Engineer: Our nanobody covers a patch of helices and adjoining loops on an Abi-like protein from Micromonospora.

The target sequence is: MDEDEARRMIALLSPERMAPYLNRCAGNSVAAIRLYYWNIDVTRALQAHLPFFEPILRNSMAAQLATLTGRVDWWHAGALPLRKPEAARLDRALQACGPRQPSLRVGDVLTELSLGFWAALLGREYEMTLWRPALRHAFPEYRGARGPLHRDLHHLNRLRNRMAHHEPIHHRHLAADNEKIFLIMGYVSSFAATSVRANDRVPEELARKPKL

The starting nanobody is: EVQLQASGGGLVQAGGSLRLSCAASGRIDSSYITAWFRQAPGKEREFVTAIHLFNGAASYTDSVKGRFTISRDNAKNTVYLEMNSLKPEDTAVYYCATVRVDRPGPISSEEFYQYWGQGTQVTVSS

Computed backbone of the complex, before any changes:
């Protein structure tokens, strides 16, 4: 791509969207477009983990909530003492499921609850009501406290949201982010972490990050 | 279709131990919950314990907590109930049952479960 082609693409994507890349590349349009394409490539490599990470995490946590409440529809009749933000997210998930089928399926509700919801359930407010009696058991290979795990999931949720919105991630410590995904996946299942890591392409993409 | 076979019952003295097995055939996988129920003579069938096959999350009725342990071997499609410190009041026919986790409902309710095995008799003598 030559300089004129790079400028045309930047105009089509908008100067606002391209500003983070242009700023990183000292206004060099060709370099900014190369960094933009690399950001897509590394995003794709990281996103390949999410179809494993998100279901494995939520299914493990949901099983513990079901055991705690005695129901697989653990949200039933205020069975959990959810704070307003999490209760509102659950209500939206339930509303999203209603039009699609006359009888509710548990899996459909779980699919509507984002990583942010599951991370929030590890918050300080839930230490005594959810973490100690149930959710710590969703992570059988984890021996640490609730706080550090909550912080790590919160950071990964921010990454996941940026990737979902096609936002830049090139500025992040992506090697550390990638290792955190596998570390937490391993807290749930070392088999899952090992299996998914066998096809991890993130290190390859990190090695080819453009230089100015 | 899932078919369940409960086995391992027998006669044991109070304080003794038994291990029950629930072997599944057909299309069972990690998206199921498997439970044990029991029915003593002249009584209604009651919930004993359940296990999520996905990750082994388990619940127990209060009267068996600390004495009974439920476990699974997904490779063999088998769920086990290790019963220790048995009491005469544990005497019953024990049934295993299973259902997909996708079905809403209370885990301790008989109506929640879709597939049932034949019972195995456990007799605890004093």
């Amino acid at each position: 791509m030559d300089e004129d082609e790079a400028r045309r693409m930047i105009a089509l994507l908008s100067p606002e969207r391209m500003a983070p890349y242009l700023n990183r590349c000292a206004g060099n349009s060709v370099a900014a477009i190369r960094l933009y394409y690399w950001n897509i490539d590394v995003t794709r490599a990281l996103q390949a983990h999410l179809p494993f990470f998100e279901p494995i995490l939520r299914n493990s946590m949901a099983a513990q909530l079901a055991t705690l409440t005695g129901r697989v529809d653990w949200w039933h009749a205020g069975a959990l003492p959810l704070r307003k933000p999490e209760a509102a997210r659950l209500d939206r998930a339930l509303q999203a499921c209603g039009p699609r089928q006359p009888s509710l399926r548990v899996g459909d509700v779980l699919t509507e609850l984002s990583l942010g919801f599951w991370a929030a359930l590890l918050g300080r407010e839930y230490e005594m009501t959810l973490w100690r009696p149930a959710l710590r058991h969703a992570f059988p290979e984890y021996r640490g406290a609730r706080g550090p795990l909550h912080r790590d999931l919160h950071h990964l949720n921010r990454l996941r949201n940026r990737m979902a919105h096609h936002e830049p991630i090139h500025h992040r410590h992506l090697a550390a982010d990638n290792e955190k995904i596998f570390l937490i996946m391993g807290y749930v299942s070392s088999f899952a972490a090992t299996s998914v890591r066998a096809n991890d392409r993130v290190p390859e993409e990190l090695a080819r990050k453009p230089k100015l | 279709e899932v078919q369940l076979q409960a086995s391992g019952g027998g006669l044991v003295q109070a304080g003794g131990s038994l291990r029950l097995s629930c072997a599944a055939s057909g299309r069972i996988d990690s998206s199921y919950i498997t439970a044990w129920f029991r029915q003593a003579p002249g009584k209604e069938r009651e919930f004993v314990t359940a296990i999520h096959l996905f990750n082994g999350a388990a619940s127990y009725t209060d009267s068996v907590k600390g004495r009974f342990t439920i476990s699974r071997d997904n490779a063999k499609n088998t769920v086990y109930l290790e019963m220790n410190s048995l009491k005469p009041e544990d005497t019953a026919v024990y049934y295993c049952a299973t259902v997909r986790v996708d079905r809403p409902g209370p885990i301790s309710s008989e109506e929640f479960y879709q597939y049932w095995g034949q019972g195995t008799q456990v007799t605890v003598s004093s």

Analyst: A prediction model supplies every structure and binding outcome we discuss; none is measured. Numbering is sequential along each chain, with no antibody scheme. Replacements are always in the binder, and each design is compared with the template, the best one so far.

Engineer: In CDR2, H52 rests against target A63. What does H52R do?

Analyst: The modelled interaction gets much weaker, and the binder has no reliable placement. A long, charged side chain probably suits this small nonpolar spot poorly.

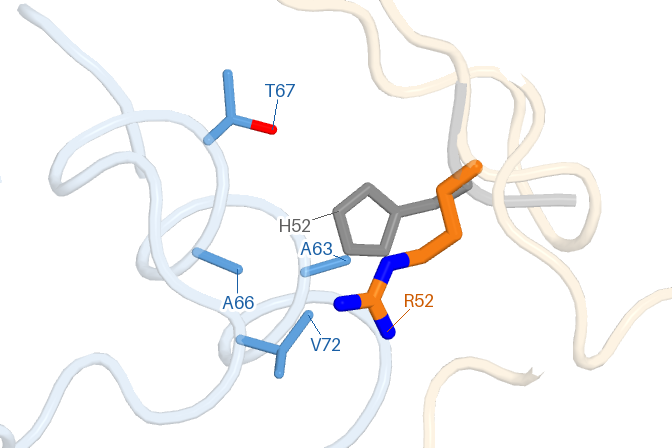
H52R near target A63, A66, T67 and V72, with the old side chain gray, the new one orange and target residues blue. In every panel, a dashed line is a polar contact in that particular model; the text follows the consensus of the predictions, so the two can differ.

Engineer: In CDR3, R103 grazes target V72 and V106, while P104 sits against target D73 and V106. What about R103D/P104A?

Analyst: The modelled interface deteriorates sharply, leaving no trustworthy pose. The charge reversal or the loss of proline's rigidity could be responsible.

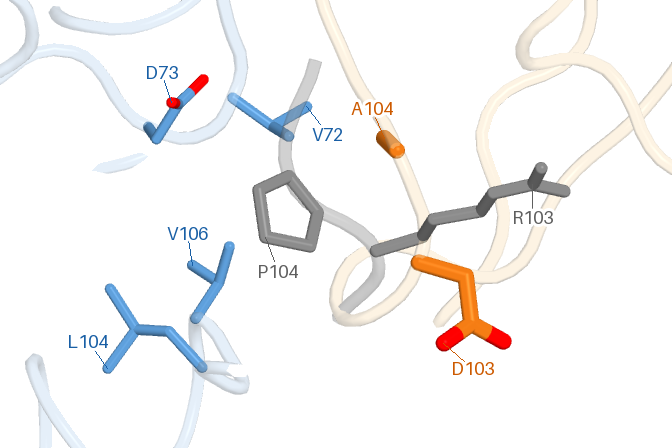
R103D/P104A laid onto the template's pose, with target V72, D73, L104 and V106.

Engineer: P106 touches target R71. I107 contacts target A66, G70, R71 and V72, with a backbone hydrogen bond to G70. How does P106K/I107L fare?

Analyst: The modelled interaction gets stronger, and this design becomes the template. K106 still touches target R71, L107 keeps only the packing and backbone bond with target G70, and binder S59 now meets target T67. The binder may settle differently, but neither replacement can take the credit alone.

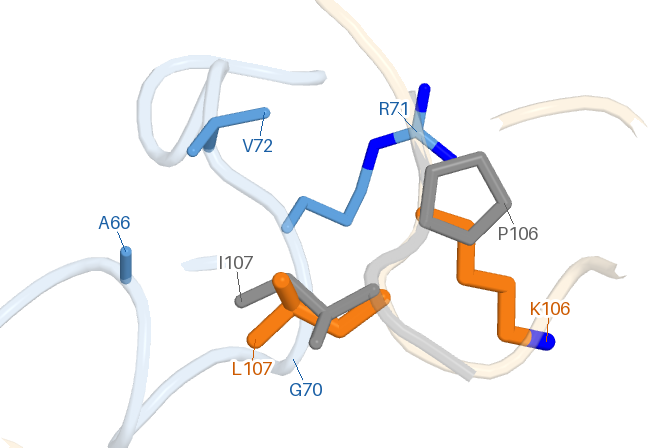
P106K/I107L beside target A66, G70, R71 and V72.

Engineer: F54 in CDR2 lies against target N59 and S60. What happens with F54P?

Analyst: That design is less likely to bind, by the model. Proline touches the same residues, but presumably covers the helix less fully than an aromatic ring, or constrains the loop awkwardly.

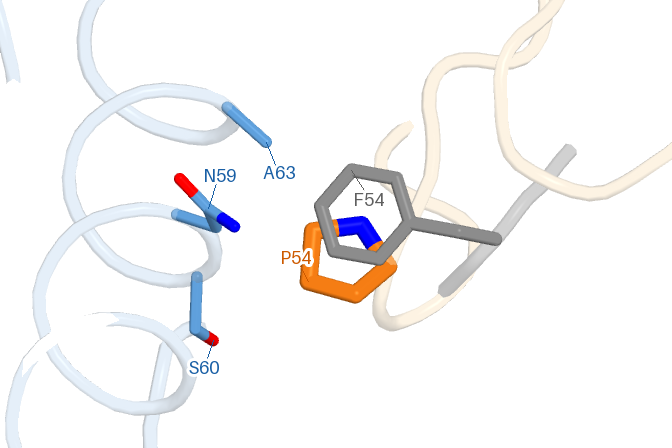
F54P beside target N59, S60 and A63.

Engineer: F112 in CDR3 contacts target V72. And F112L?

Analyst: The modelled interface improves, so this is the new template. Leucine keeps that contact, and binder N55 gains a hydrogen bond to the backbone of target S60. However, binder S59 leaves target T67, and binder R100 approaches the like-charged target R105. Leucine may fit the valine better, though these mixed changes give no clear explanation.

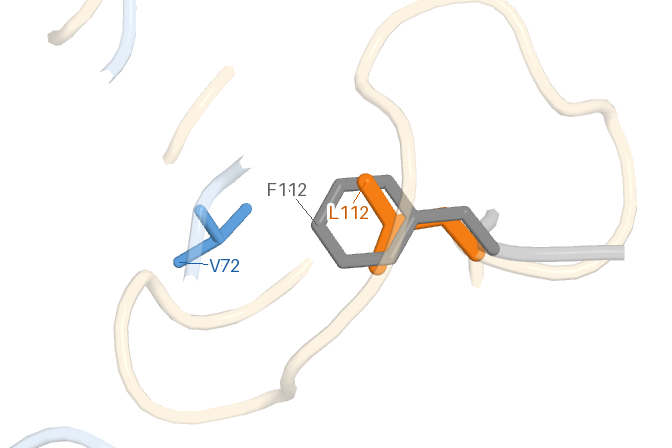
F112L beside target V72.

Engineer: L107 touches target G70 and bonds to its backbone. What if L107I restores isoleucine?

Analyst: The modelled interaction is about the same, and the template keeps leucine. Isoleucine retains the bond and adds contact with target A66 and R71, apparently without net benefit.

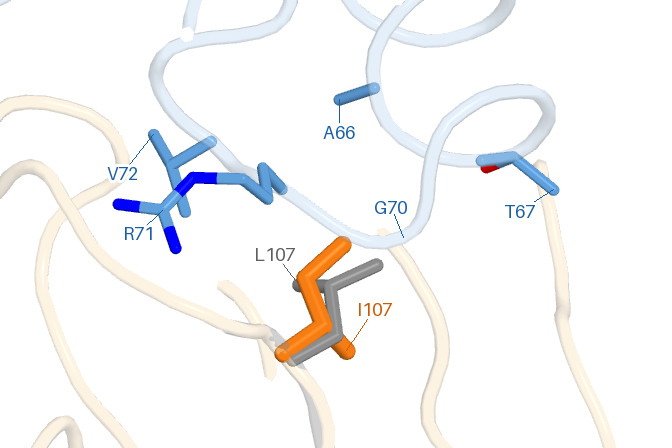
L107I among target A66, T67, G70, R71 and V72.

Engineer: The backbone of G105 in CDR3 hydrogen-bonds to target D73 and to the backbone of target V72. What does G105M do?

Analyst: The modelled interaction gets far weaker. The bond to target V72 survives, but the one to D73 goes, as do binder D102's hydrogen bonds to the backbone of target V106 and G107. Binder K106 also nears the positive charge of target R71. A side chain here probably displaces the loop.

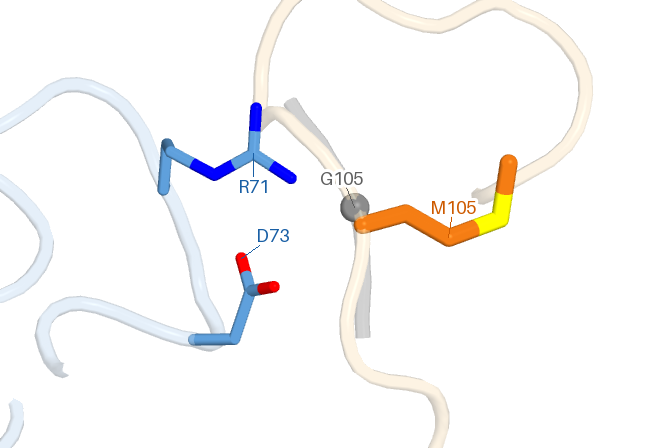
G105M beside target R71 and D73.

Engineer: How about G105N/L107Y, changing that glycine along with the leucine on target G70?

Analyst: By the model, it is much less likely to bind, and no dependable pose emerges. Losing glycine is a plausible cause, given G105M, but tyrosine's bulk may contribute.

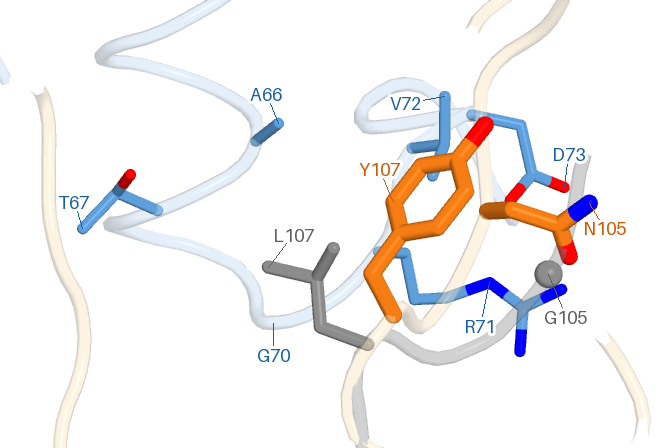
G105N/L107Y laid onto the template's pose, with target A66, T67 and G70 through D73.

Engineer: K106 leans on target R71. What comes of K106R?

Analyst: The modelled interface holds steady, and lysine stays. Arginine also lies against target R71, bringing like charges close. The packing there seems to tolerate this.

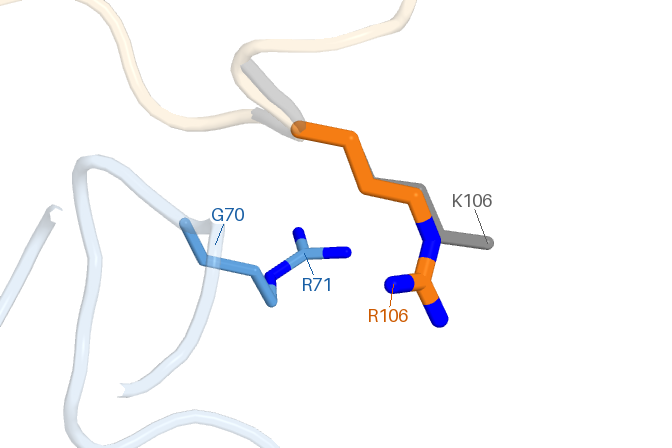
K106R beside target G70 and R71.

Engineer: F54 covers target N59 and S60, and R103 only brushes target V72 and V106. What about F54Y/R103I?

Analyst: Predicted binding hardly changes, so the template stands. Tyrosine keeps the ring's contacts and adds a hydrogen bond to the backbone of target I56, while I103 remains peripheral. The ring probably matters more than the hydroxyl.

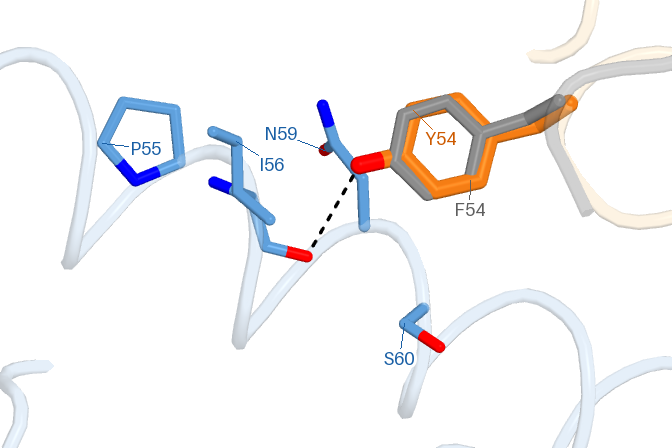
F54Y beside target P55, I56, N59 and S60.

Engineer: A57 in CDR2 touches target A63. What happens when it changes along with the peripheral R103, in A57T/R103Y?

Analyst: The design is about as likely to bind, by the model, and is not carried forward. T57 touches target A63, Q64 and T67 and hydrogen-bonds to Q64, while Y103 packs against and hydrogen-bonds to target R105. Binder N55 loses its bond to the backbone of target S60. The new polar contacts may only repay the cost of displacing water.

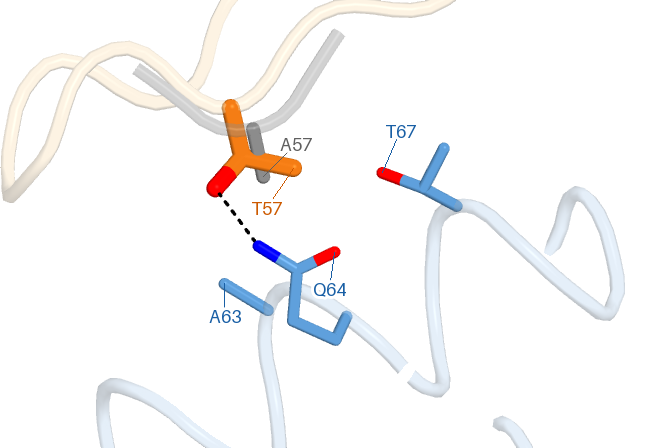
A57T beside target A63, Q64 and T67.

Engineer: K106P returns proline to the position against target R71. Does it matter?

Analyst: The modelled interaction is essentially unchanged, and the template retains lysine. Proline makes the same contact, so the position looks permissive. Since undoing either half of P106K/I107L is neutral on this template, that pair's earlier gain remains unassigned.

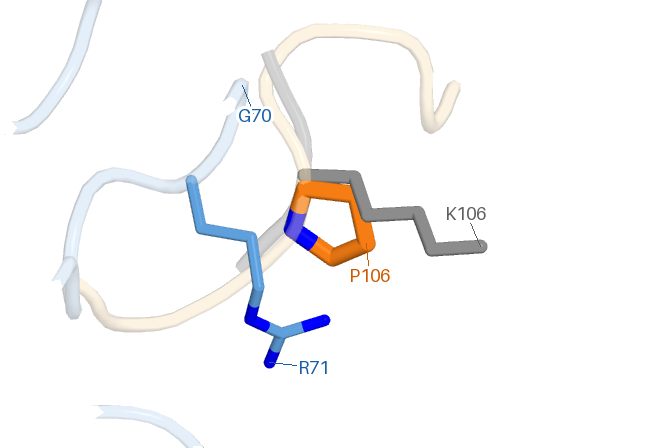
K106P beside target G70 and R71.

Engineer: And G105Y, at the glycine bonded to target V72 and D73?

Analyst: The modelled interface deteriorates severely, with no credible placement of the binder. Every design replacing this glycine fares much worse, suggesting that the close backbone approach leaves no room for a side chain.

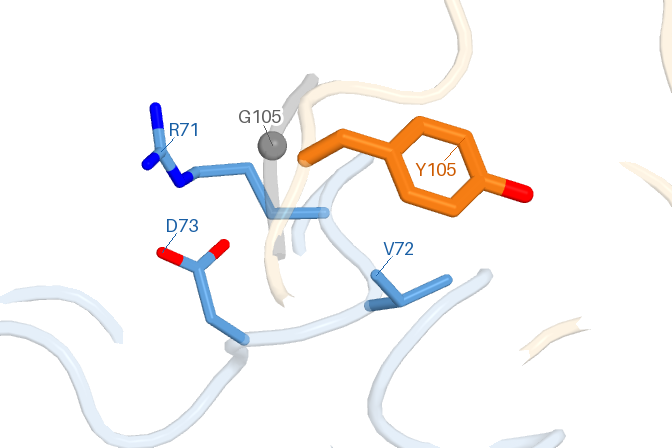
G105Y beside target R71, V72 and D73.

Engineer: H52 still rests on target A63. What does H52F give?

Analyst: The modelled interaction gets stronger, making this the template. Phenylalanine spans target A63, A66 and T67. Binder I33 gains contact with target V72, binder F54 with target A63, and binder S59 with target T67. Binder R100 moves away from target R105, and binder N55 loses its hydrogen bonds to target S60. A nonpolar ring probably seats well enough on this helix face to outweigh those bonds.

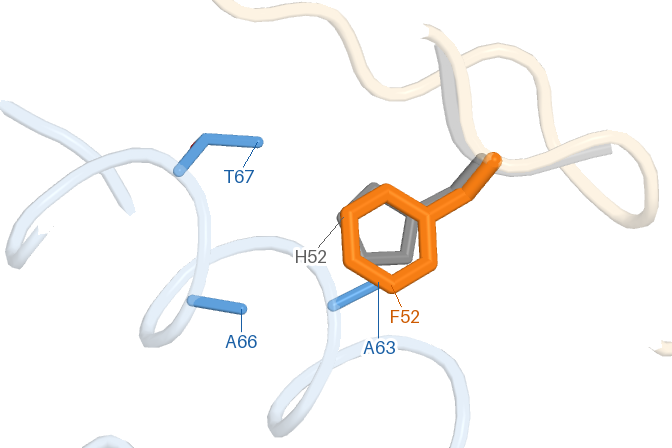
H52F beside target A63, A66 and T67.

Engineer: With F52 across those three helix residues, N55 just skims target S60, A63 and Q64. How does F52M/N55H do?

Analyst: It is less likely to bind, by the model. H55 packs against target S60 and A63, but M52 reaches only target A63 and A66, and binder F54 loses target N59 and A63. Flexible methionine may support the neighbouring ring less well, or histidine may crowd it.

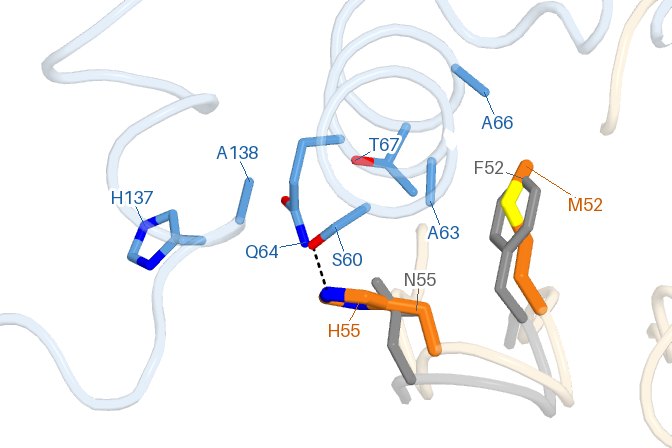
F52M/N55H near target S60, A63, Q64, A66 and T67.

Engineer: A57 sits on target A63, and L107 on target G70. What about A57S/L107I?

Analyst: The modelled interface deteriorates, and the template stays. Serine trades the target A63 contact for a hydrogen bond to target T67, while isoleucine adds target A66 and R71. Binder I33, F52 and F54 lose target V72, T67 and A63, respectively. Because L107I alone is neutral on an earlier template, I suspect serine disturbs the packing, but this design does not isolate it.

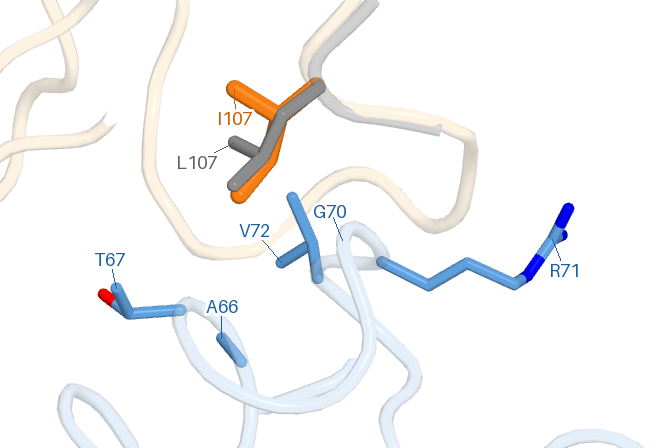
L107I among target A66, T67, G70, R71 and V72.

Engineer: Which design is best overall?

Analyst: The one carrying H52F/P106K/I107L/F112L. By the model, it is far more likely to bind than the starting nanobody, and its interface is predicted with confidence.

Its sequence is: EVQLQASGGGLVQAGGSLRLSCAASGRIDSSYITAWFRQAPGKEREFVTAIFLFNGAASYTDSVKGRFTISRDNAKNTVYLEMNSLKPEDTAVYYCATVRVDRPGKLSSEELYQYWGQGTQVTVSS

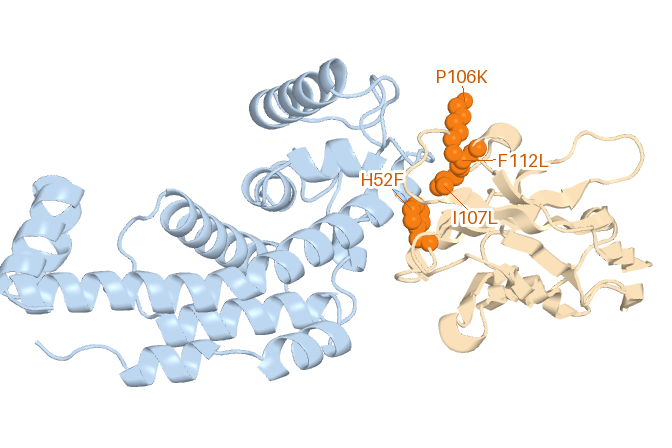
The whole final complex, with the target pale blue, the binder pale orange and side chains that differ from the start as orange spheres.

Engineer: So what does this target want from a binder?

Analyst: Against the target helix from N59 to T67, the predictions favor uncharged aromatic rings at binder positions 52 and 54, with alanine sufficient at 57. Around target V72 they favor nonpolar contact from binder I33 and L112, with leucine preferred to phenylalanine at 112.

They also favor a CDR3 that keeps its backbone bonds, from binder G105 to target V72 and D73 and from binder L107 to target G70. Binder D102 forms a salt bridge with target R105 and hydrogen bonds to target V106 and G107, though no replacement tests it. Binder position 106 accepts lysine, arginine or proline.

The predictions argue against replacing binder G105, putting arginine at 52 or proline at 54, and making the R103D/P104A pair. Extra hydrogen bonds bring no evident gain in these designs, so the model favors preserving the nonpolar packing and the close backbone fit.